# Designing a nanobody against a UPF0042 protein

The target is a UPF0042 nucleotide-binding protein from Actinomycetes, possibly a single domain of it.

Target sequence: MIRLISFGYLHSTPPLADRVEDVRAKLRDPARARNVLDLDGYHPRVQEIVRTTPGAEELLGELERYALSRSTATLAIGCAGGKHRACALIELLAGRLKARGRDVEVEHRHAHLPRVLKDS

Starting nanobody: QVQLVESGGGSVQAGGSLRLSCAASGYTSGISLVGWFRQAPGKEREGVAALDISIDTTYYADSVKGRFTVSLDNAKNTVYLQMNSLKPEDTALYYCAALRLLRSSDYYSSFEYYWGQGTQVTVSA

This is the structural model for those sequences.
């Protein structure tokens, strides 16, 4: 069983996990995808934007390799609000692991919460 | 490596108070969060209270808000958990935890937890 968790740093501490990934990188502004601000990480367009962000493929590949080397693992990814980047990355990783035949449990802690204001 | 040593656990009656301490030693560079987790028998370990050092923000589980206070003494490299108005439901093994940087890039930073051995808190009705 592989457990995957998305969360928002604005809403909670990082969950208990074998790996915690912080994707609040300042150099990549998701605001270029402003036409998706009202969407969440379940949406295919958000996932496409996140997948094509430089660094995302490296992170997904490393986490996939890590998970496949273990019988059980818990992996957490967090962004500021837990609604877009973290949720999308967990969905993408879940898809990869399921395609490799792994049992996967997904928990999106904060994807359903109201969007936290970020203008400034 | 980081070494964490908890102290201050014990038995109290409901309504009582305890103060837990966690002394950190060794290589403490790269620690982004320090805090407290607990595990009751037959349950998963859960977060109780934490201080995120990178943004100077505290977090509390809903079940302990208003009753527990986490604090840090930088001079002593010691994290405290003040537990007031204790309830039988607070009975658990309490772990000090530190989240330490493994690797960083322009896109993400990877972390893993370091744990103390735990200190028992028992609250009788």
């Amino acid at each position: 069983m592989i457990r995957l968790i998305s969360f928002g740093y604005l809403h909670s501490t990082p969950p208990l996990a074998d790996r915690v990934e912080d994707v609040r990188a300042k150099l990549r502004d998701p605001a270029r995808a402003r036409n998706v601000l009202d969407l969440d990480g379940y949406h295919p367009r958000v996932q496409e934007i996140v997948r094509t962000t430089p660094g995302a493929e490296e992170l997904l590949g490393e986490l996939e390799r890590y998970a496949l080397s273990r019988s059980t693992a818990t992996l957490a990814i967090g962004c500021a609000g837990g609604k877009h980047r973290a949720c999308a990355l967990i969905e993408l990783l879940a898809g990869r692991l399921k395609a490799r035949g792994r049992d996967v449990e997904v928990e999106h802690r904060h994807a359903h919460l109201p969007r936290v204001l970020k203008d400034s | 490596q980081v070494q964490l040593v908890e102290s201050g656990g014990g038995s109290v009656q409901a309504g009582g108070s305890l103060r837990l301490s966690c002394a950190a030693s060794g290589y403490t560079s790269g620690i982004s969060l320090v805090g407290w987790f607990r595990q009751a028998p037959g349950k998963e370990r859960e977060g109780v209270a934490a201080l995120d050092i990178s943004i100077d923000t505290t977090y509390y589980a809903d079940s302990v808000k208003g009753r527990f206070t986490v604090s840090l003494d930088n001079a002593k490299n010691t994290v405290y958990l003040q537990m007031n108005s204790l309830k039988p439901e607070d009975t658990a093994l309490y772990y000090c935890a530190a989240l330490r940087l493994l690797r960083s890039s322009d896109y993400y930073s990877s972390f893993e937890y370091y744990w103390g051995q735990g200190t028992q808190v028992t609250v009788s009705a």

The site centres on the target's R19 to D22 strand, flanked by a proline-rich loop around P14 and a helix carrying L59 and E62. Numbering runs sequentially along each chain, not by an antibody scheme.

All structures and outcomes here come from computation, not from an assay. Each round mutates the parent sequence, meaning the best design so far.

## CDR3 along the central strand

Consider S54->E + Y107->W + S110->H. Binder S54 has no steady contact, Y107 nestles against target G55, L59 and their neighbours, and S110 hydrogen-bonds to target R19 and E21. Does this raise, lower or preserve binding?

It lowers predicted binding sharply, leaving no reliable pose. The bulkier rings at 107 and 110 may not fit.

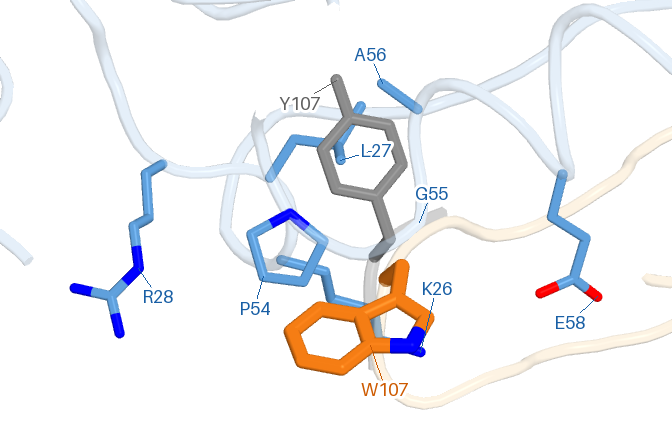
Y107->W near target L27, P54 and G55, with the old side chain gray, the new one orange and target residues blue. Here and below, any dashes link polar atoms that lie close in one sampled model; the description keeps to bonds found in a majority of the models.

Binder L99 rests on target P14 and V20, Y107 lies by target G55, and S109 pairs backbones with target D22. Does L99->T + Y107->L + S109->D reduce binding?

Yes, predicted binding falls steeply, and no convincing complex forms. Smaller side chains may sacrifice packing, while aspartate could repel target D22.

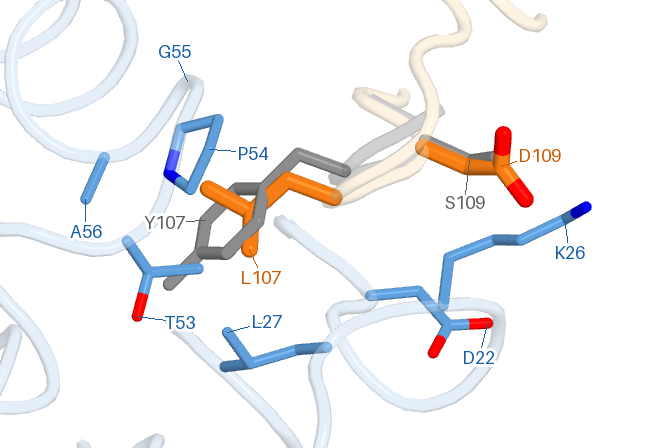
Y107->L + S109->D near target D22, K26 and G55.

Binder R100 has no steady partner, and L102 leans on target R19. Is my colleague right that R100->M + L102->I binds more poorly?

No, it is predicted to bind more strongly, and becomes the parent sequence. M100 remains unengaged and I102 still meets target R19. Binder S105 and S109 gain hydrogen bonds to target K26, and Y107 trades target L89 for P54, so the benefit may come from CDR3 settling differently.

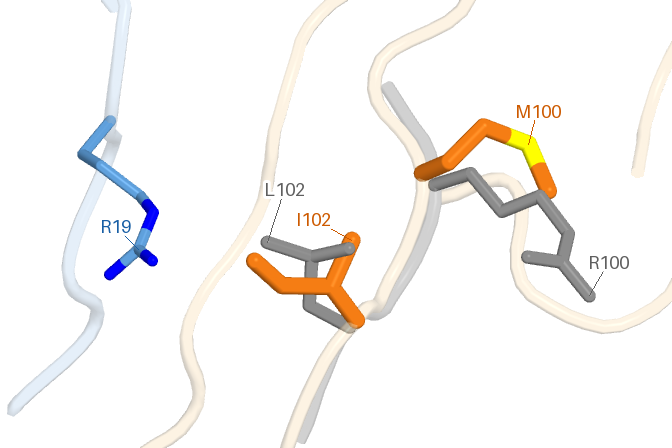
R100->M + L102->I with target R19.

Binder S104 now hydrogen-bonds to target K26, and Y107 touches target L27, P54 and G55. Binder F111 covers target V20 and D22, pairing backbones with V20. Does S104->R + Y107->W + F111->I bind more tightly than the parent sequence?

No, far less tightly in the prediction, with no dependable pose. Arginine might repel target K26, though either aromatic replacement could also be responsible.

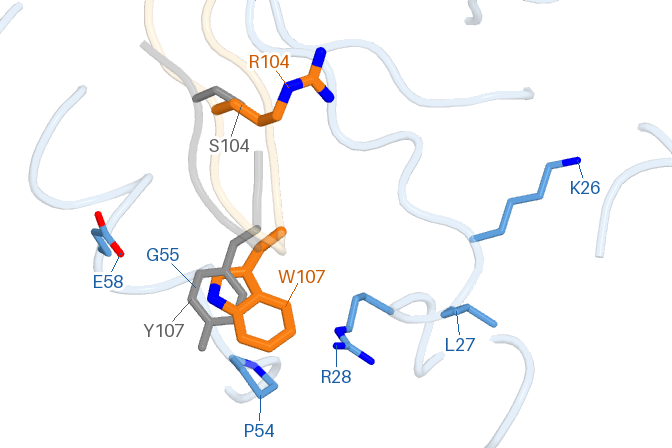
S104->R + Y107->W near target K26, L27 and P54.

Binder I102 touches target R19, S110 hydrogen-bonds to target E21, and Y113 bonds to target P14's backbone while resting on L16. If you try I102->M + S110->A + Y113->N, what would you anticipate?

A large predicted decline. The placement becomes uncertain, perhaps because two hydrogen-bonding hydroxyls and a ring disappear together.

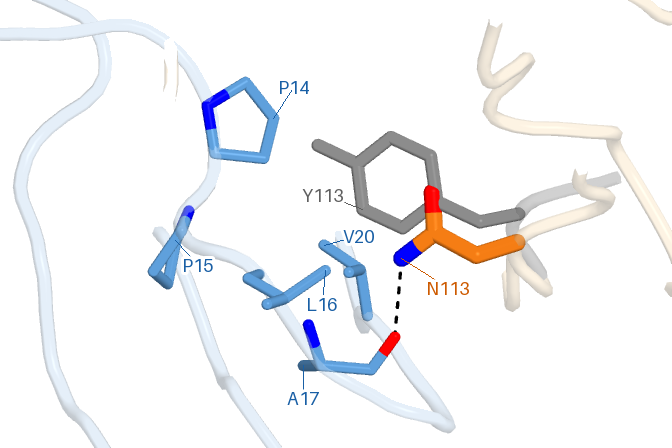
Y113->N beside target P14, P15 and L16.

Consider S104->Q + S109->P + S110->W. The first two serines hydrogen-bond to target K26, the third to target E21, and S109 also pairs with target D22. Does binding rise, fall or hold?

Predicted binding falls greatly, and no trustworthy pose emerges. Proline lacks the amide hydrogen used in strand pairing, and tryptophan may crowd position 110.

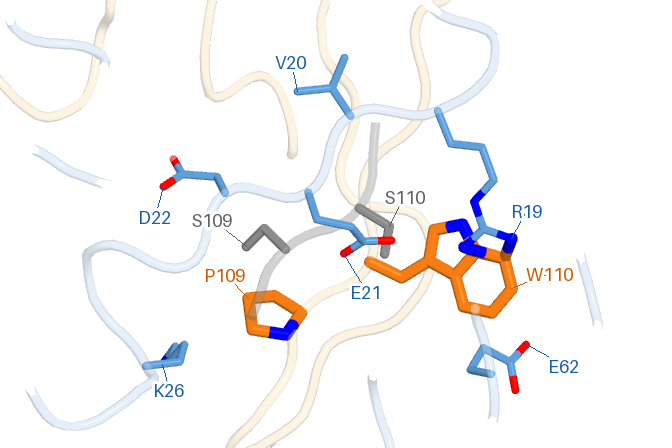
S109->P + S110->W along target R19 to D22.

Does L99->H + Y107->L reduce binding, given that binder L99 sits on target P14 and V20, and Y107 on target L27, P54 and G55?

Yes, the predicted loss is large, without a settled pose. Histidine may be too polar for its patch, and leucine may cover less surface than tyrosine.

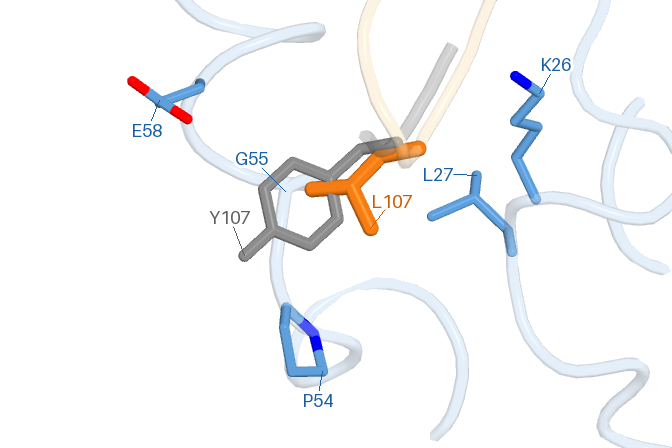
Y107->L near target L27, P54 and G55.

## The helix edge and neighbouring strand

Binder Y59 touches target T13, Y107 spans target L27, P54 and G55, and Y108 meets target E58 and L59. Is Y59->S + Y107->F + Y108->L a poorer binder, as my colleague thinks?

Yes, it is predicted to be weaker. S59 only grazes target T13, F107 loses target L27, L108 loses target E58, and binder S109 releases target K26. Thinner packing across these positions is a plausible cause.

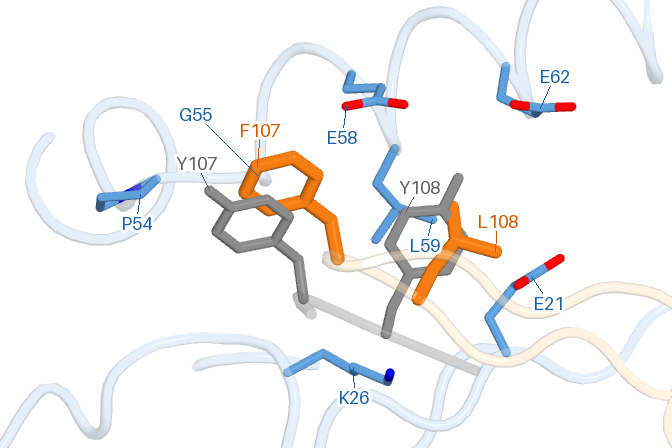
Y107->F + Y108->L near target P54, G55, E58 and L59.

With binder Y107 on target L27, P54 and G55, and F111 over target V20 and D22, does Y107->T + F111->E bind more tightly?

No, modelled binding is much weaker. T107 loses target P54. E111 keeps the backbone bond to target V20 but brings negative charge beside target D22, probably causing repulsion. Binder Y113 also slips off target L16, although binder D52 gains a salt bridge to target R24.

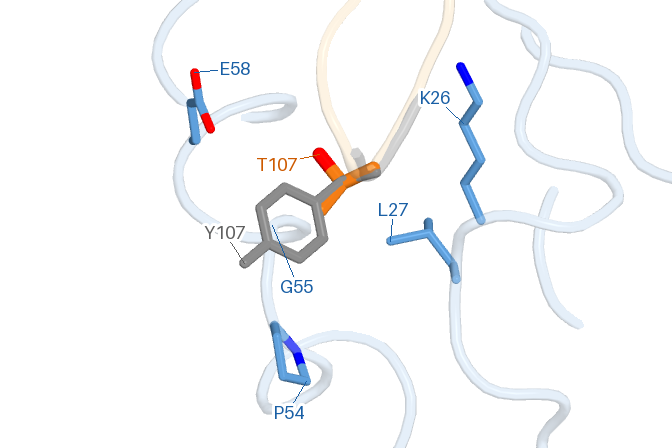
Y107->T near target L27, P54 and G55.

## Around the proline-rich loop

Binder S32 has no steady contact, L33 touches target T13 and P14, and S109 bonds to target D22 and K26. What would you expect from S32->G + L33->T + S109->K?

A predicted improvement, and all three mutations carry forward. G32 stays unengaged, T33 just brushes target P14, and K109 keeps the backbone pairing. The hydrogen bonds to target K26 go, as does Y107's contact with target P54. In exchange, binder A50 reaches target T13, D52 forms a salt bridge with target R24, and Y59 bonds to target Y9's backbone. A smaller residue 33 may let CDR2 approach, and lysine may suit the acidic surroundings.

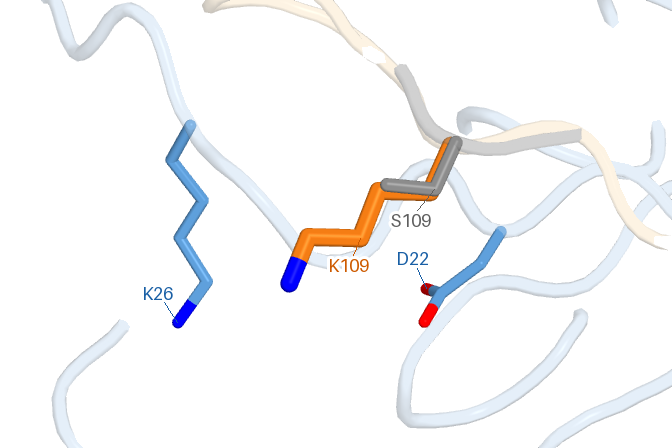
S109->K beside target D22 and K26.

Consider L99->N + F111->V, where binder L99 contacts target P14 and V20, and F111 contacts target V20 and D22. Is binding raised, lowered or preserved?

It is greatly lowered in the prediction, which finds no reliable arrangement. Both mutations remove nonpolar surface that probably supports the strand pairing.

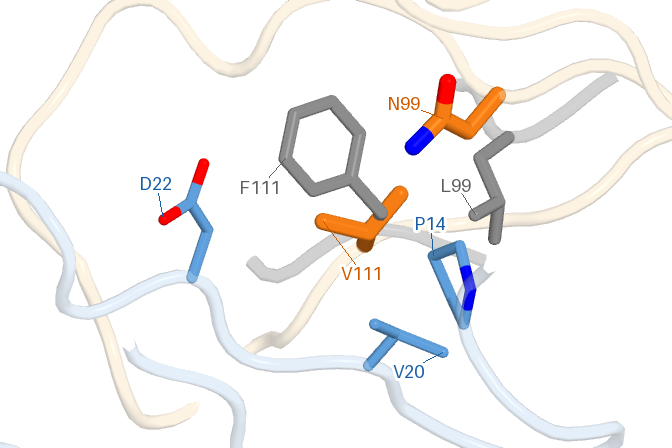
L99->N + F111->V laid onto the parent's pose, with target P14, V20 and D22.

Binder T33 skims target P14, and Y108 rests on target L59. Does T33->I + Y108->V reduce binding?

Yes, computed binding drops heavily. Neither new residue holds a steady contact, the pose shifts, and binder A50 and Y59 lose contacts with target Y9, S12 and T13. Valine may fall short of the helix, or isoleucine may displace the loop.

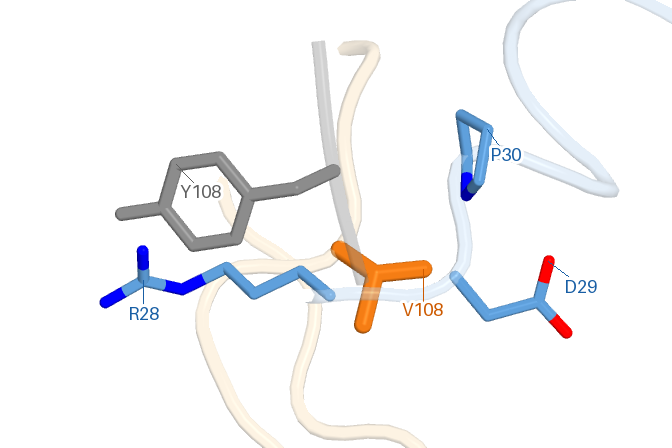
Y108->V with the old binder laid onto the new pose, near target R28, D29 and P30.

Binder D52 pairs with target R24, Y59 engages target Y9, S12 and T13, and Y113 holds target P14 to L16. Is my colleague right to expect poorer binding from D52->L + Y59->P + Y113->E?

Yes, predicted binding is far poorer. L52 loses the salt bridge, P59 scarcely reaches target T13, and E113 makes only a backbone bond with target D18. Losing the charge pair and both rings likely loosens this side of the interface.

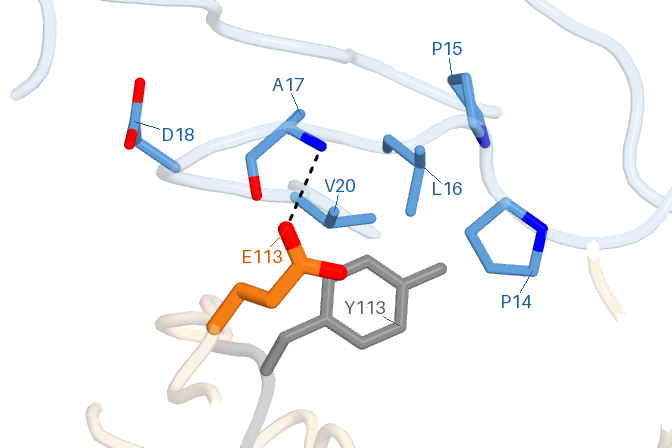
Y113->E near target P14, P15, L16 and D18.

## The rim of the interface

Binder I53 has no steady partner, I55 grazes target R24, and D106 grazes target A25. Does I53->T + I55->T + D106->P bind more tightly?

Yes, it is predicted to, and it becomes the parent sequence. The contacts are essentially unchanged and do not explain the gain, though proline might stiffen CDR3.

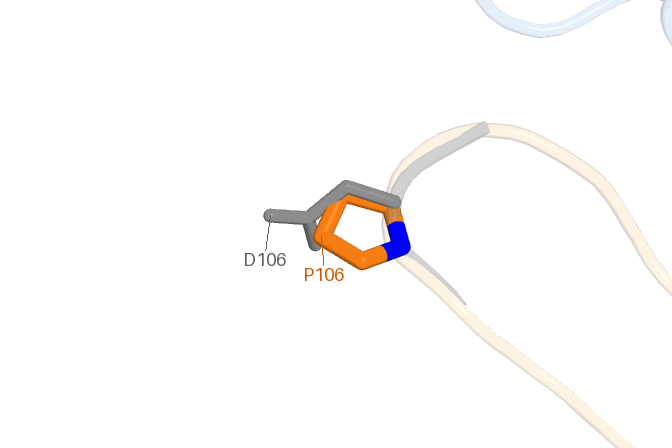
D106->P, with no target residue close enough to draw.

Binder D56 makes no steady contact, while R103 forms a salt bridge with target E62 close to positively charged target R19. What would you anticipate from D56->G + R103->G?

Essentially no change in predicted binding, so the parent sequence stays. Neither glycine engages the target. The lost attraction and relieved repulsion may cancel.

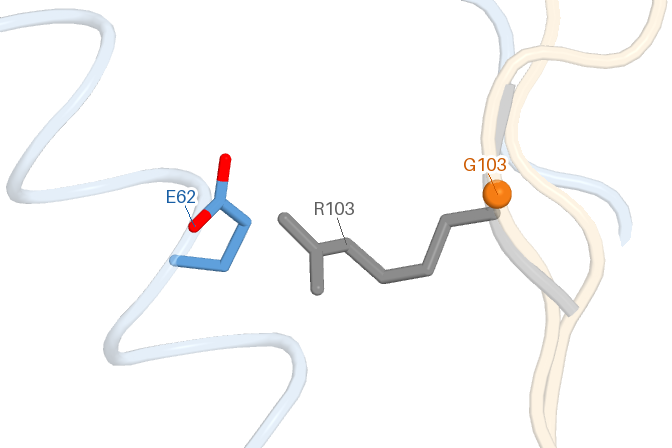
R103->G beside target E62.

## The whole interface

The best design comes from round 14 and is predicted to bind far better than the start. It carries S32->G + L33->T + I53->T + I55->T + R100->M + L102->I + D106->P + S109->K.

Final nanobody: QVQLVESGGGSVQAGGSLRLSCAASGYTSGIGTVGWFRQAPGKEREGVAALDTSTDTTYYADSVKGRFTVSLDNAKNTVYLQMNSLKPEDTALYYCAALMLIRSSPYYKSFEYYWGQGTQVTVSA

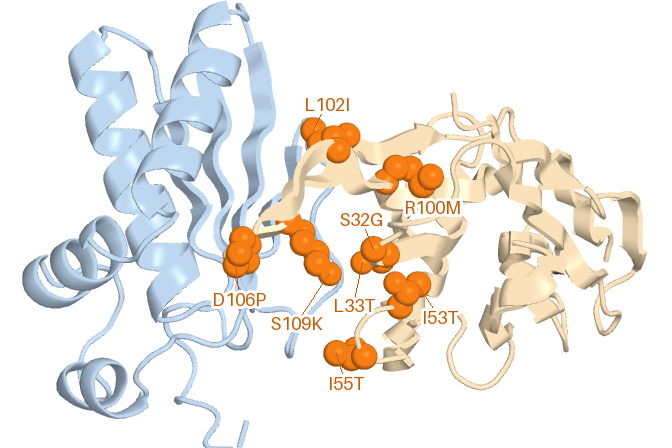
The final complex, with the target pale blue, the binder pale orange and side chains that differ from the start as orange spheres.

What does this target want from a binder? Mutations always come in groups here, so individual roles are inferred. The predictions favor backbone pairing from binder 109 and 111 to target D22 and V20, with a small hydroxyl at 110 for target E21 and phenylalanine at 111.

Around that strand, they favor nonpolar cover: binder L99 on target P14 and V20, and binder F37, Y113 and W115 on target L16. Binder tyrosines 107 and 108 suit the surface around target G55 and L59. In CDR2, Y59 bonds to the target backbone and D52 pairs with target R24, perhaps helped by a small binder residue 33. Binder R103's salt bridge appears dispensable.

The predictions argue against replacing these aromatics, and against a polar residue at binder 99, bulk at 110, proline at 109 or acidic side chains beside target D22.